Side chains at the interface of a minibinder and a HEAT repeat protein

The surface that the binder covers is a mostly helical patch near the start of a Streptomyces HEAT repeat domain-containing protein. It mixes alanines and larger aliphatic residues with serines, histidines and charged side chains. The binder is a helical minibinder of 71 residues.

Target sequence: MRAVERLVTIALSDESHPVRESALHATCAAATHHELPYRVVEPLAVAADDFEPVLLDYVLGILAATHDPAALPVVERFLRHPHPEVRRVAAEEVRELRRSRESARPTAGGSPDVRRICSA

Starting binder: PSELDEEEYEEFMEEMFEKYADVLADLSEEEKEELFKIIYEALGPENVPEFFERLSELSKEERQRRIKGLL

Every structure and every change in binding described here is predicted by computation, not measured. Each round makes one or two substitutions in the incumbent, the best design so far, and compares the variant with it.

Problem 1. Does the binder hold the target more tightly with tyrosine in place of its Ser2?

Solution. Seemingly not; its predicted grip stays similar. Position 2 lies in the binder's opening loop, where neither serine nor the larger aromatic ring makes steady contact with the target. The starting design remains the incumbent.

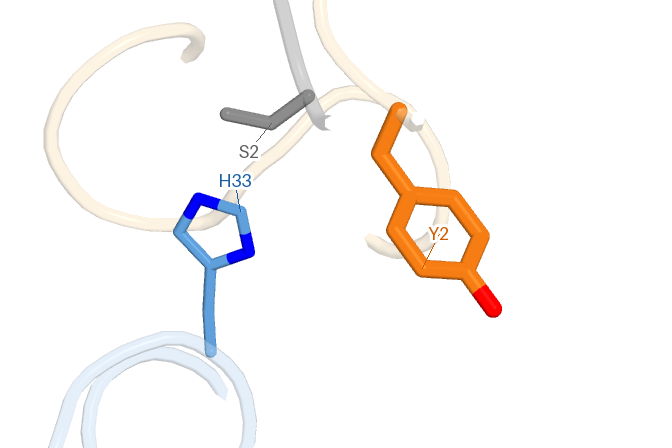
Tyrosine in place of Ser2 near target His33, with the old side chain in gray, the new one in orange and target residues in blue. Here and below, any dashes link polar atoms that lie close in one sampled model; the discussion ignores those that don't recur across predictions.

Problem 2. Can methionine in place of Asn47, with lysine in place of Glu50, be regarded as beneficial?

Solution. No, the pair is predicted to be highly detrimental. In the incumbent's third helix, Asn47 rests against target Ala29 and hydrogen-bonds to its backbone, while Glu50 packs and hydrogen-bonds with target His25. The variant has no reliable bound pose and is dropped. Losing the amide or reversing the charge could each be responsible.

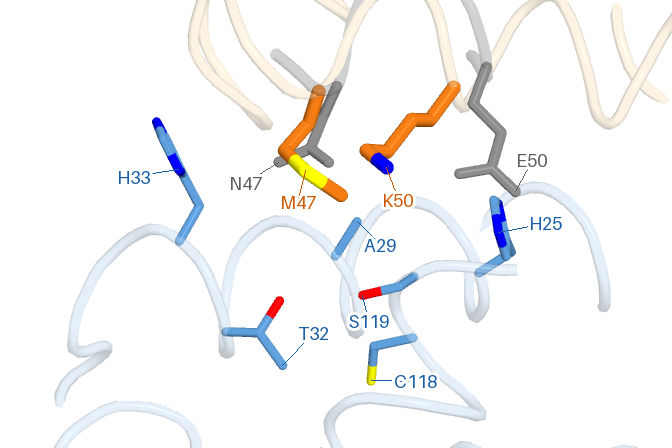
Methionine in place of Asn47 and lysine in place of Glu50, with target His25, Ala29, Thr32 and His33.

Problem 3. Does glutamine in place of Glu41, with methionine in place of Leu58, improve complementarity?

Solution. No, predicted binding worsens greatly. Glu41, in the binder's second helix, has a backbone hydrogen bond with target His34, and Leu58, in a loop, lies against target Pro18. Both substitutions look mild, yet the variant cannot be placed on the target with confidence. The old contacts do not reveal why, and the incumbent stays.

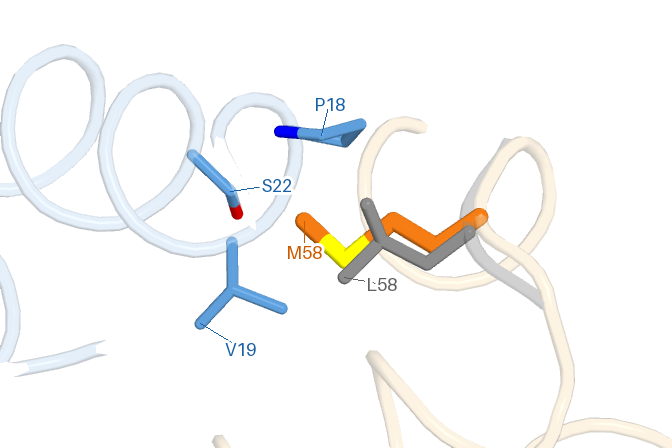
Methionine in place of Leu58, laid onto the earlier design's pose, with target Pro18, Val19 and Ser22.

Problem 4. How does serine in place of Pro1, with lysine in place of Glu57, affect recognition of the target?

Solution. Predicted recognition improves. Neither the binder's first residue nor position 57, in its third helix, touches the target steadily before or after, and binder Arg54 even loses its salt bridge with target Glu21. The contacts do not explain the gain, and neither substitution can be credited alone. Both pass into the new incumbent.

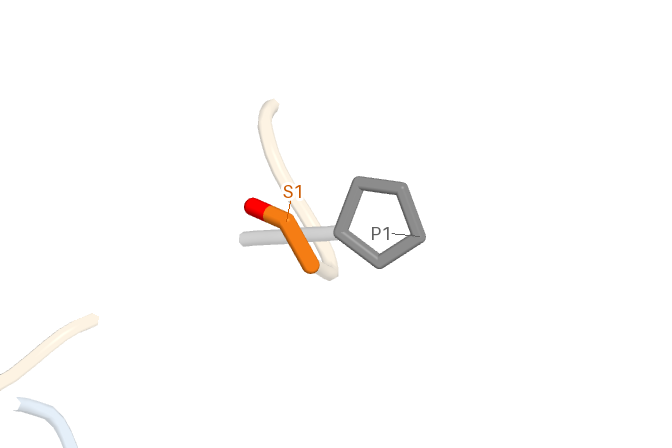
Serine in place of Pro1, with the old binder laid onto the new pose and no target residue close enough to be drawn.

Problem 5. Would swapping the incumbent for a variant with glutamine in place of Ala42 and leucine in place of Glu62 improve our hit?

Solution. No, it is a large predicted setback. Ala42, in the second helix, has a backbone hydrogen bond with target His34. Glu62, in the fourth, hydrogen-bonds to target Ser16 and packs against Ser16 and Val19. Leucine's side chain cannot make that bond, which may matter, but the variant yields no dependable pose to inspect. It is discarded.

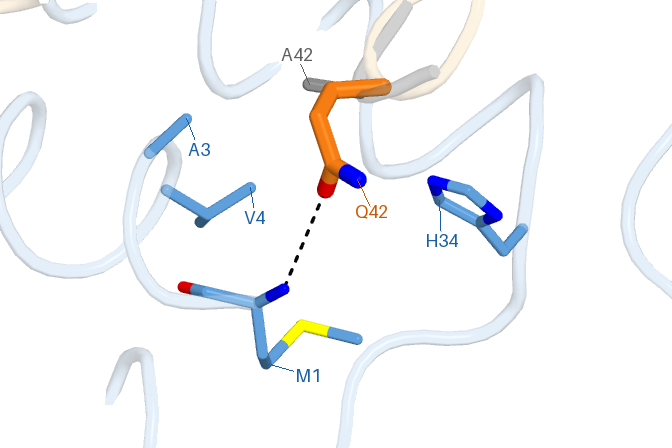
Glutamine in place of Ala42, with target Met1, Ala3, Val4 and His34.

Problem 6. Does the binder hold on more tightly with isoleucine in place of Ala42?

Solution. Seemingly not; the modelled grip is about the same. Isoleucine reaches target Ala3 and Val4, but the backbone bond to His34 disappears and binder Leu43 loses its contact with target Ala26. Gains and losses may cancel, and Ala42 stays. The tolerance for a larger residue here hints that leucine at 62 hurt in round 5, although glutamine at 42 is not cleared.

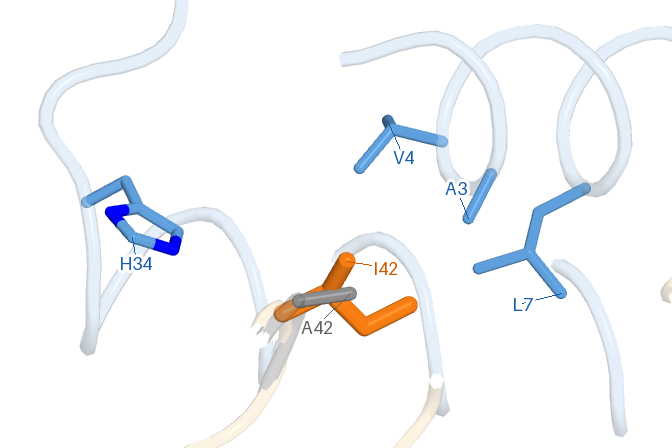
Isoleucine in place of Ala42, with target Ala3, Val4, Leu7 and His34.

Problem 7. Is tryptophan in place of Ile38, with phenylalanine in place of Arg65, beneficial for engaging the target?

Solution. No, the computed effect is severely detrimental. Ile38, in the second helix, only grazes target Ala3, while Arg65, in the fourth, forms a salt bridge with target Asp14. No convincing pose emerges for the variant. Phenylalanine cannot pair with a carboxylate, and tryptophan may be too bulky, so either could contribute. Neither is kept.

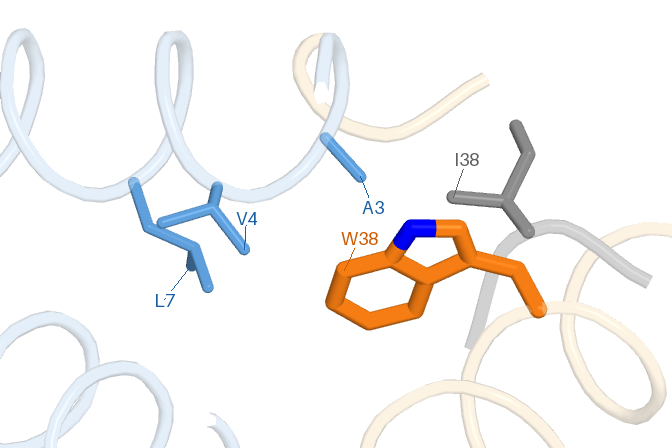
Tryptophan in place of Ile38, with target Ala3, Val4 and Leu7.

Problem 8. Does methionine in place of Leu71 improve complementarity at the interface?

Solution. Yes, predicted binding improves. The binder's last residue keeps its backbone hydrogen bond with target Arg6, and binder Arg65 now also packs against target Asp14. Methionine gains no contact of its own, so the benefit may be indirect, with the flexible, unbranched side chain letting the end of the binder settle differently. Met71 joins the incumbent.

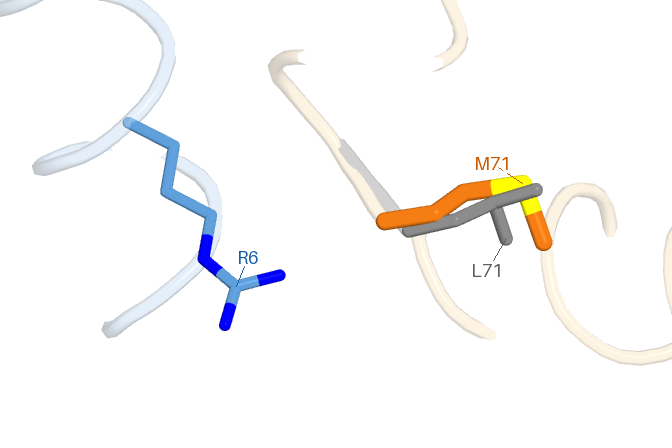
Methionine in place of Leu71, with target Arg6.

Problem 9. What does phenylalanine in place of Glu3 do to recognition of the target?

Solution. Predicted recognition suffers. Glu3, in the opening loop, has no lasting contact, whereas phenylalanine packs against target His33. However, binder Asn47 loses its hydrogen bond to the backbone of target Ala29, and binder Arg65 loses its packing against Asp14. The new contact plausibly shifts the binder at the expense of existing ones. Glu3 stays.

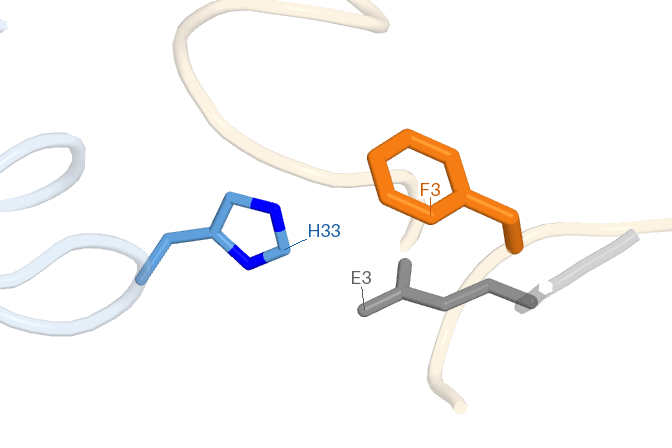
Phenylalanine in place of Glu3, with target His33.

Problem 10. Would a variant with lysine in place of Gly69 and methionine in place of Leu70 improve on the incumbent?

Solution. No, the prediction is a major setback. In the fourth helix, Gly69 just brushes target Arg6 and Ile10, while Leu70 packs against target Leu7 and has a backbone hydrogen bond with Arg6. The variant's placement is uncertain, and it is set aside. Lysine might crowd or repel Arg6, or methionine might fit less well than leucine.

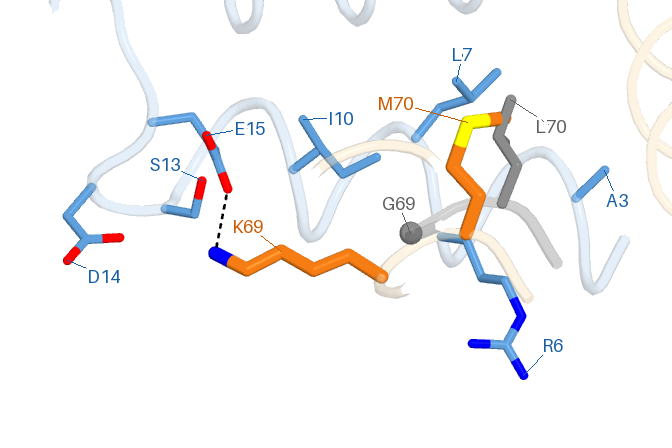
Lysine in place of Gly69 and methionine in place of Leu70, with target Arg6, Leu7, Ile10 and their neighbours.

Problem 11. Does alanine in place of Gly69 give a tighter hold on the target?

Solution. Seemingly not; the expected grip hardly changes. The added methyl group turns a glancing contact into packing against target Ile10, apparently too small an addition to matter. There is room for alanine, which says little about the much longer lysine. The incumbent keeps Gly69.

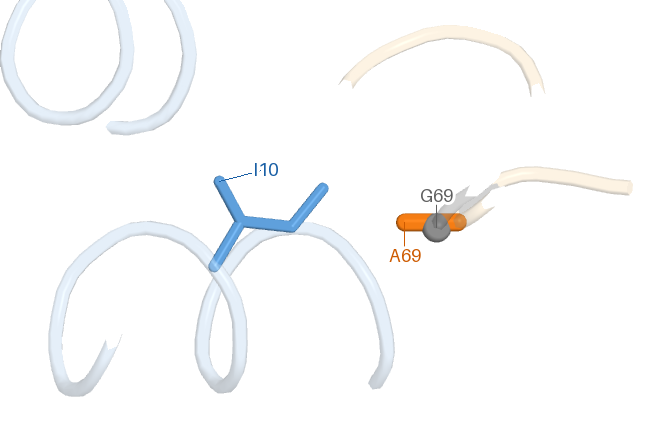
Alanine in place of Gly69, with target Ile10.

Problem 12. Can glycine in place of Asn47, with leucine in place of Met71, be considered beneficial?

Solution. No, it is strongly detrimental in the prediction. Glycine loses both the packing and the hydrogen bond with target Ala29, and binder Glu46 loses its bond to target His33. Leucine keeps the backbone bond to target Arg6, but binder Arg65 stops packing against Asp14. Restoring leucine undoes round 8, yet this loss exceeds that gain, suggesting that glycine also does harm, perhaps by loosening the helix. The incumbent stands.

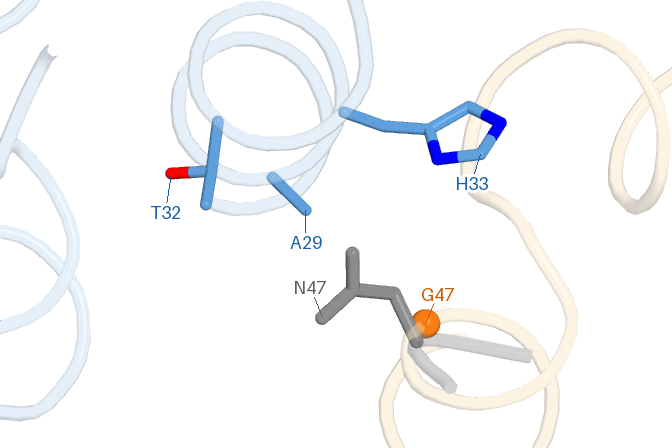
Glycine in place of Asn47, with target Ala29, Thr32 and His33.

Problem 13. Does valine in place of Asn47, with isoleucine in place of Arg54, make the interface more complementary?

Solution. No, modelled binding worsens sharply. Asn47 normally engages target Ala29, and Arg54, further along the third helix, now packs and hydrogen-bonds with target His25. Neither branched, nonpolar replacement can form a side-chain hydrogen bond, and the variant has no trustworthy pose. It is dropped. Methionine, glycine and valine at 47 have all accompanied large losses, though always beside another substitution.

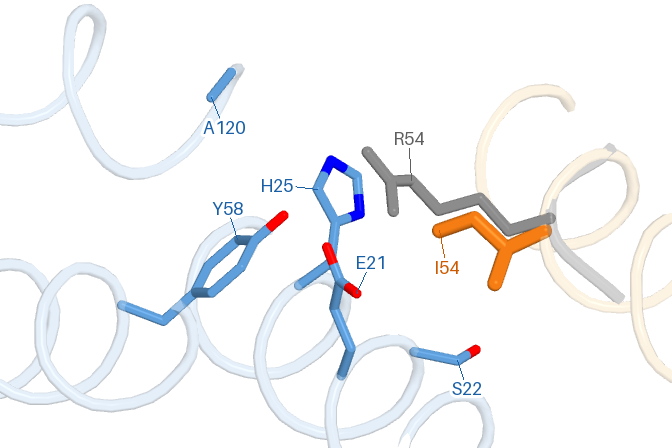
Isoleucine in place of Arg54, laid onto the earlier design's pose, with target Glu21, Ser22, His25 and Tyr58.

Problem 14. How does phenylalanine in place of Arg66 affect recognition of the target?

Solution. Predicted recognition improves greatly. Arg66, in the fourth helix, lies against target Ile10, Val19, Ser22 and Ala23 and hydrogen-bonds to the side chain and backbone of Ser22. Phenylalanine gives up those bonds, keeps the packing and also reaches Leu7. Elsewhere, binder Phe51 gains contact with target Ala26, binder Leu70 with target Ile10, and binder Arg54 hydrogen-bonds to target Tyr58. This largely nonpolar site probably suits an aromatic ring better than a charged group, which is costly to remove from water. Phe66 enters the incumbent.

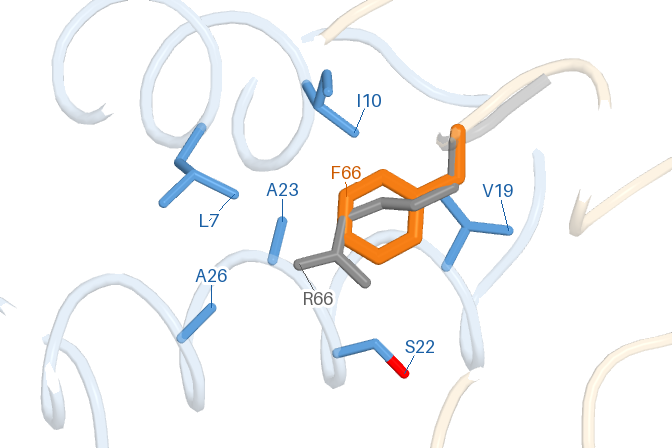
Phenylalanine in place of Arg66, with target Leu7, Ile10, Val19, Ser22, Ala23 and Ala26.

Problem 15. Would exchanging the incumbent for a variant with glycine in place of Arg54 improve our hit?

Solution. No, it is predicted to be a lateral change. Arg54 packs against target His25 and hydrogen-bonds to Tyr58, whereas glycine merely skims target Ser22. The arginine's contacts thus seem dispensable, though it is retained. This points toward valine at 47 in round 13, but isoleucine may behave unlike glycine, and that round predates Phe66.

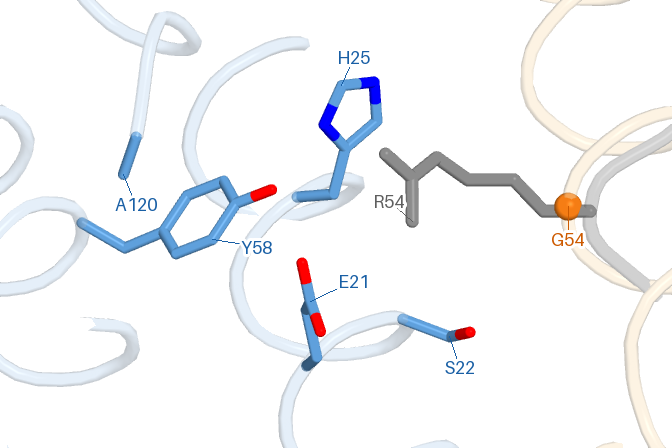
Glycine in place of Arg54, with target Glu21, Ser22, His25 and Tyr58.

Problem 16. Does the binder grip more tightly with methionine in place of Ala42?

Solution. Seemingly not; the computed grip stays similar. Methionine preserves the backbone bond with target His34 and adds packing against target Ala3, Val4 and Leu7. As with isoleucine, reaching this patch brings no clear benefit, and the contacts do not show why. Ala42 stays.

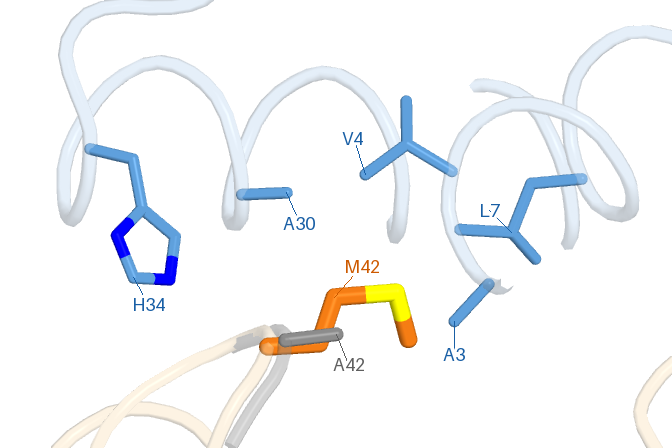
Methionine in place of Ala42, with target Ala3, Val4, Leu7, Ala30 and His34.

The best design overall comes from round 14 and carries Ser1, Lys57, Phe66 and Met71. It is predicted to bind far better than the starting design, with a confidently modelled interface.

Final binder: SSELDEEEYEEFMEEMFEKYADVLADLSEEEKEELFKIIYEALGPENVPEFFERLSKLSKEERQRFIKGLM

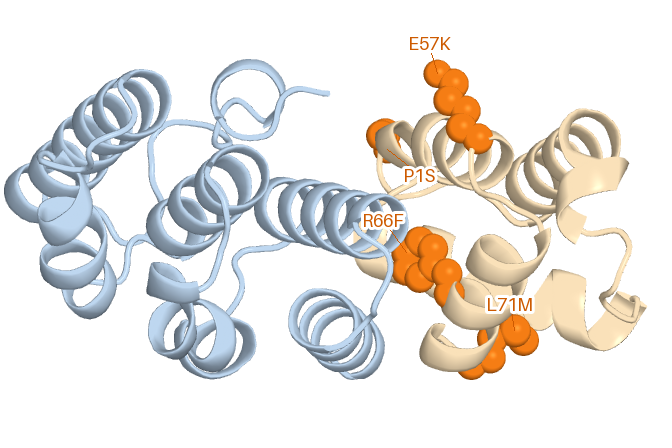
The whole final complex, with the target in pale blue, the binder in pale orange and side chains that differ from the start as orange spheres.

The predictions most clearly favor phenylalanine at binder position 66, against target Leu7, Ile10, Val19, Ser22 and Ala23. Nonpolar binder residues extend that packing: Leu70 on Leu7 and Ile10, Leu58 on Pro18 and Val19, Phe51 on Ala26, and Leu43 on Ala29. Methionine is preferred to leucine at 71, and Ser1 and Lys57 help as a pair for reasons that remain unclear.

Around this core, the predictions favor keeping binder Asn47 against target Ala29, Glu50 against His25, Glu62 bonded to Ser16 and Arg65 paired with Asp14, although each is replaced only in double substitutions. Binder Glu46 bonds to target His33, and the backbone at 41 and 42 holds target His34. Position 42 accepts alanine, isoleucine or methionine, 54 accepts glycine and 69 accepts alanine, all without predicted gain. The changes to avoid are a return to arginine at 66, phenylalanine at 3, and paired substitutions that strip out the polar side chains around the core.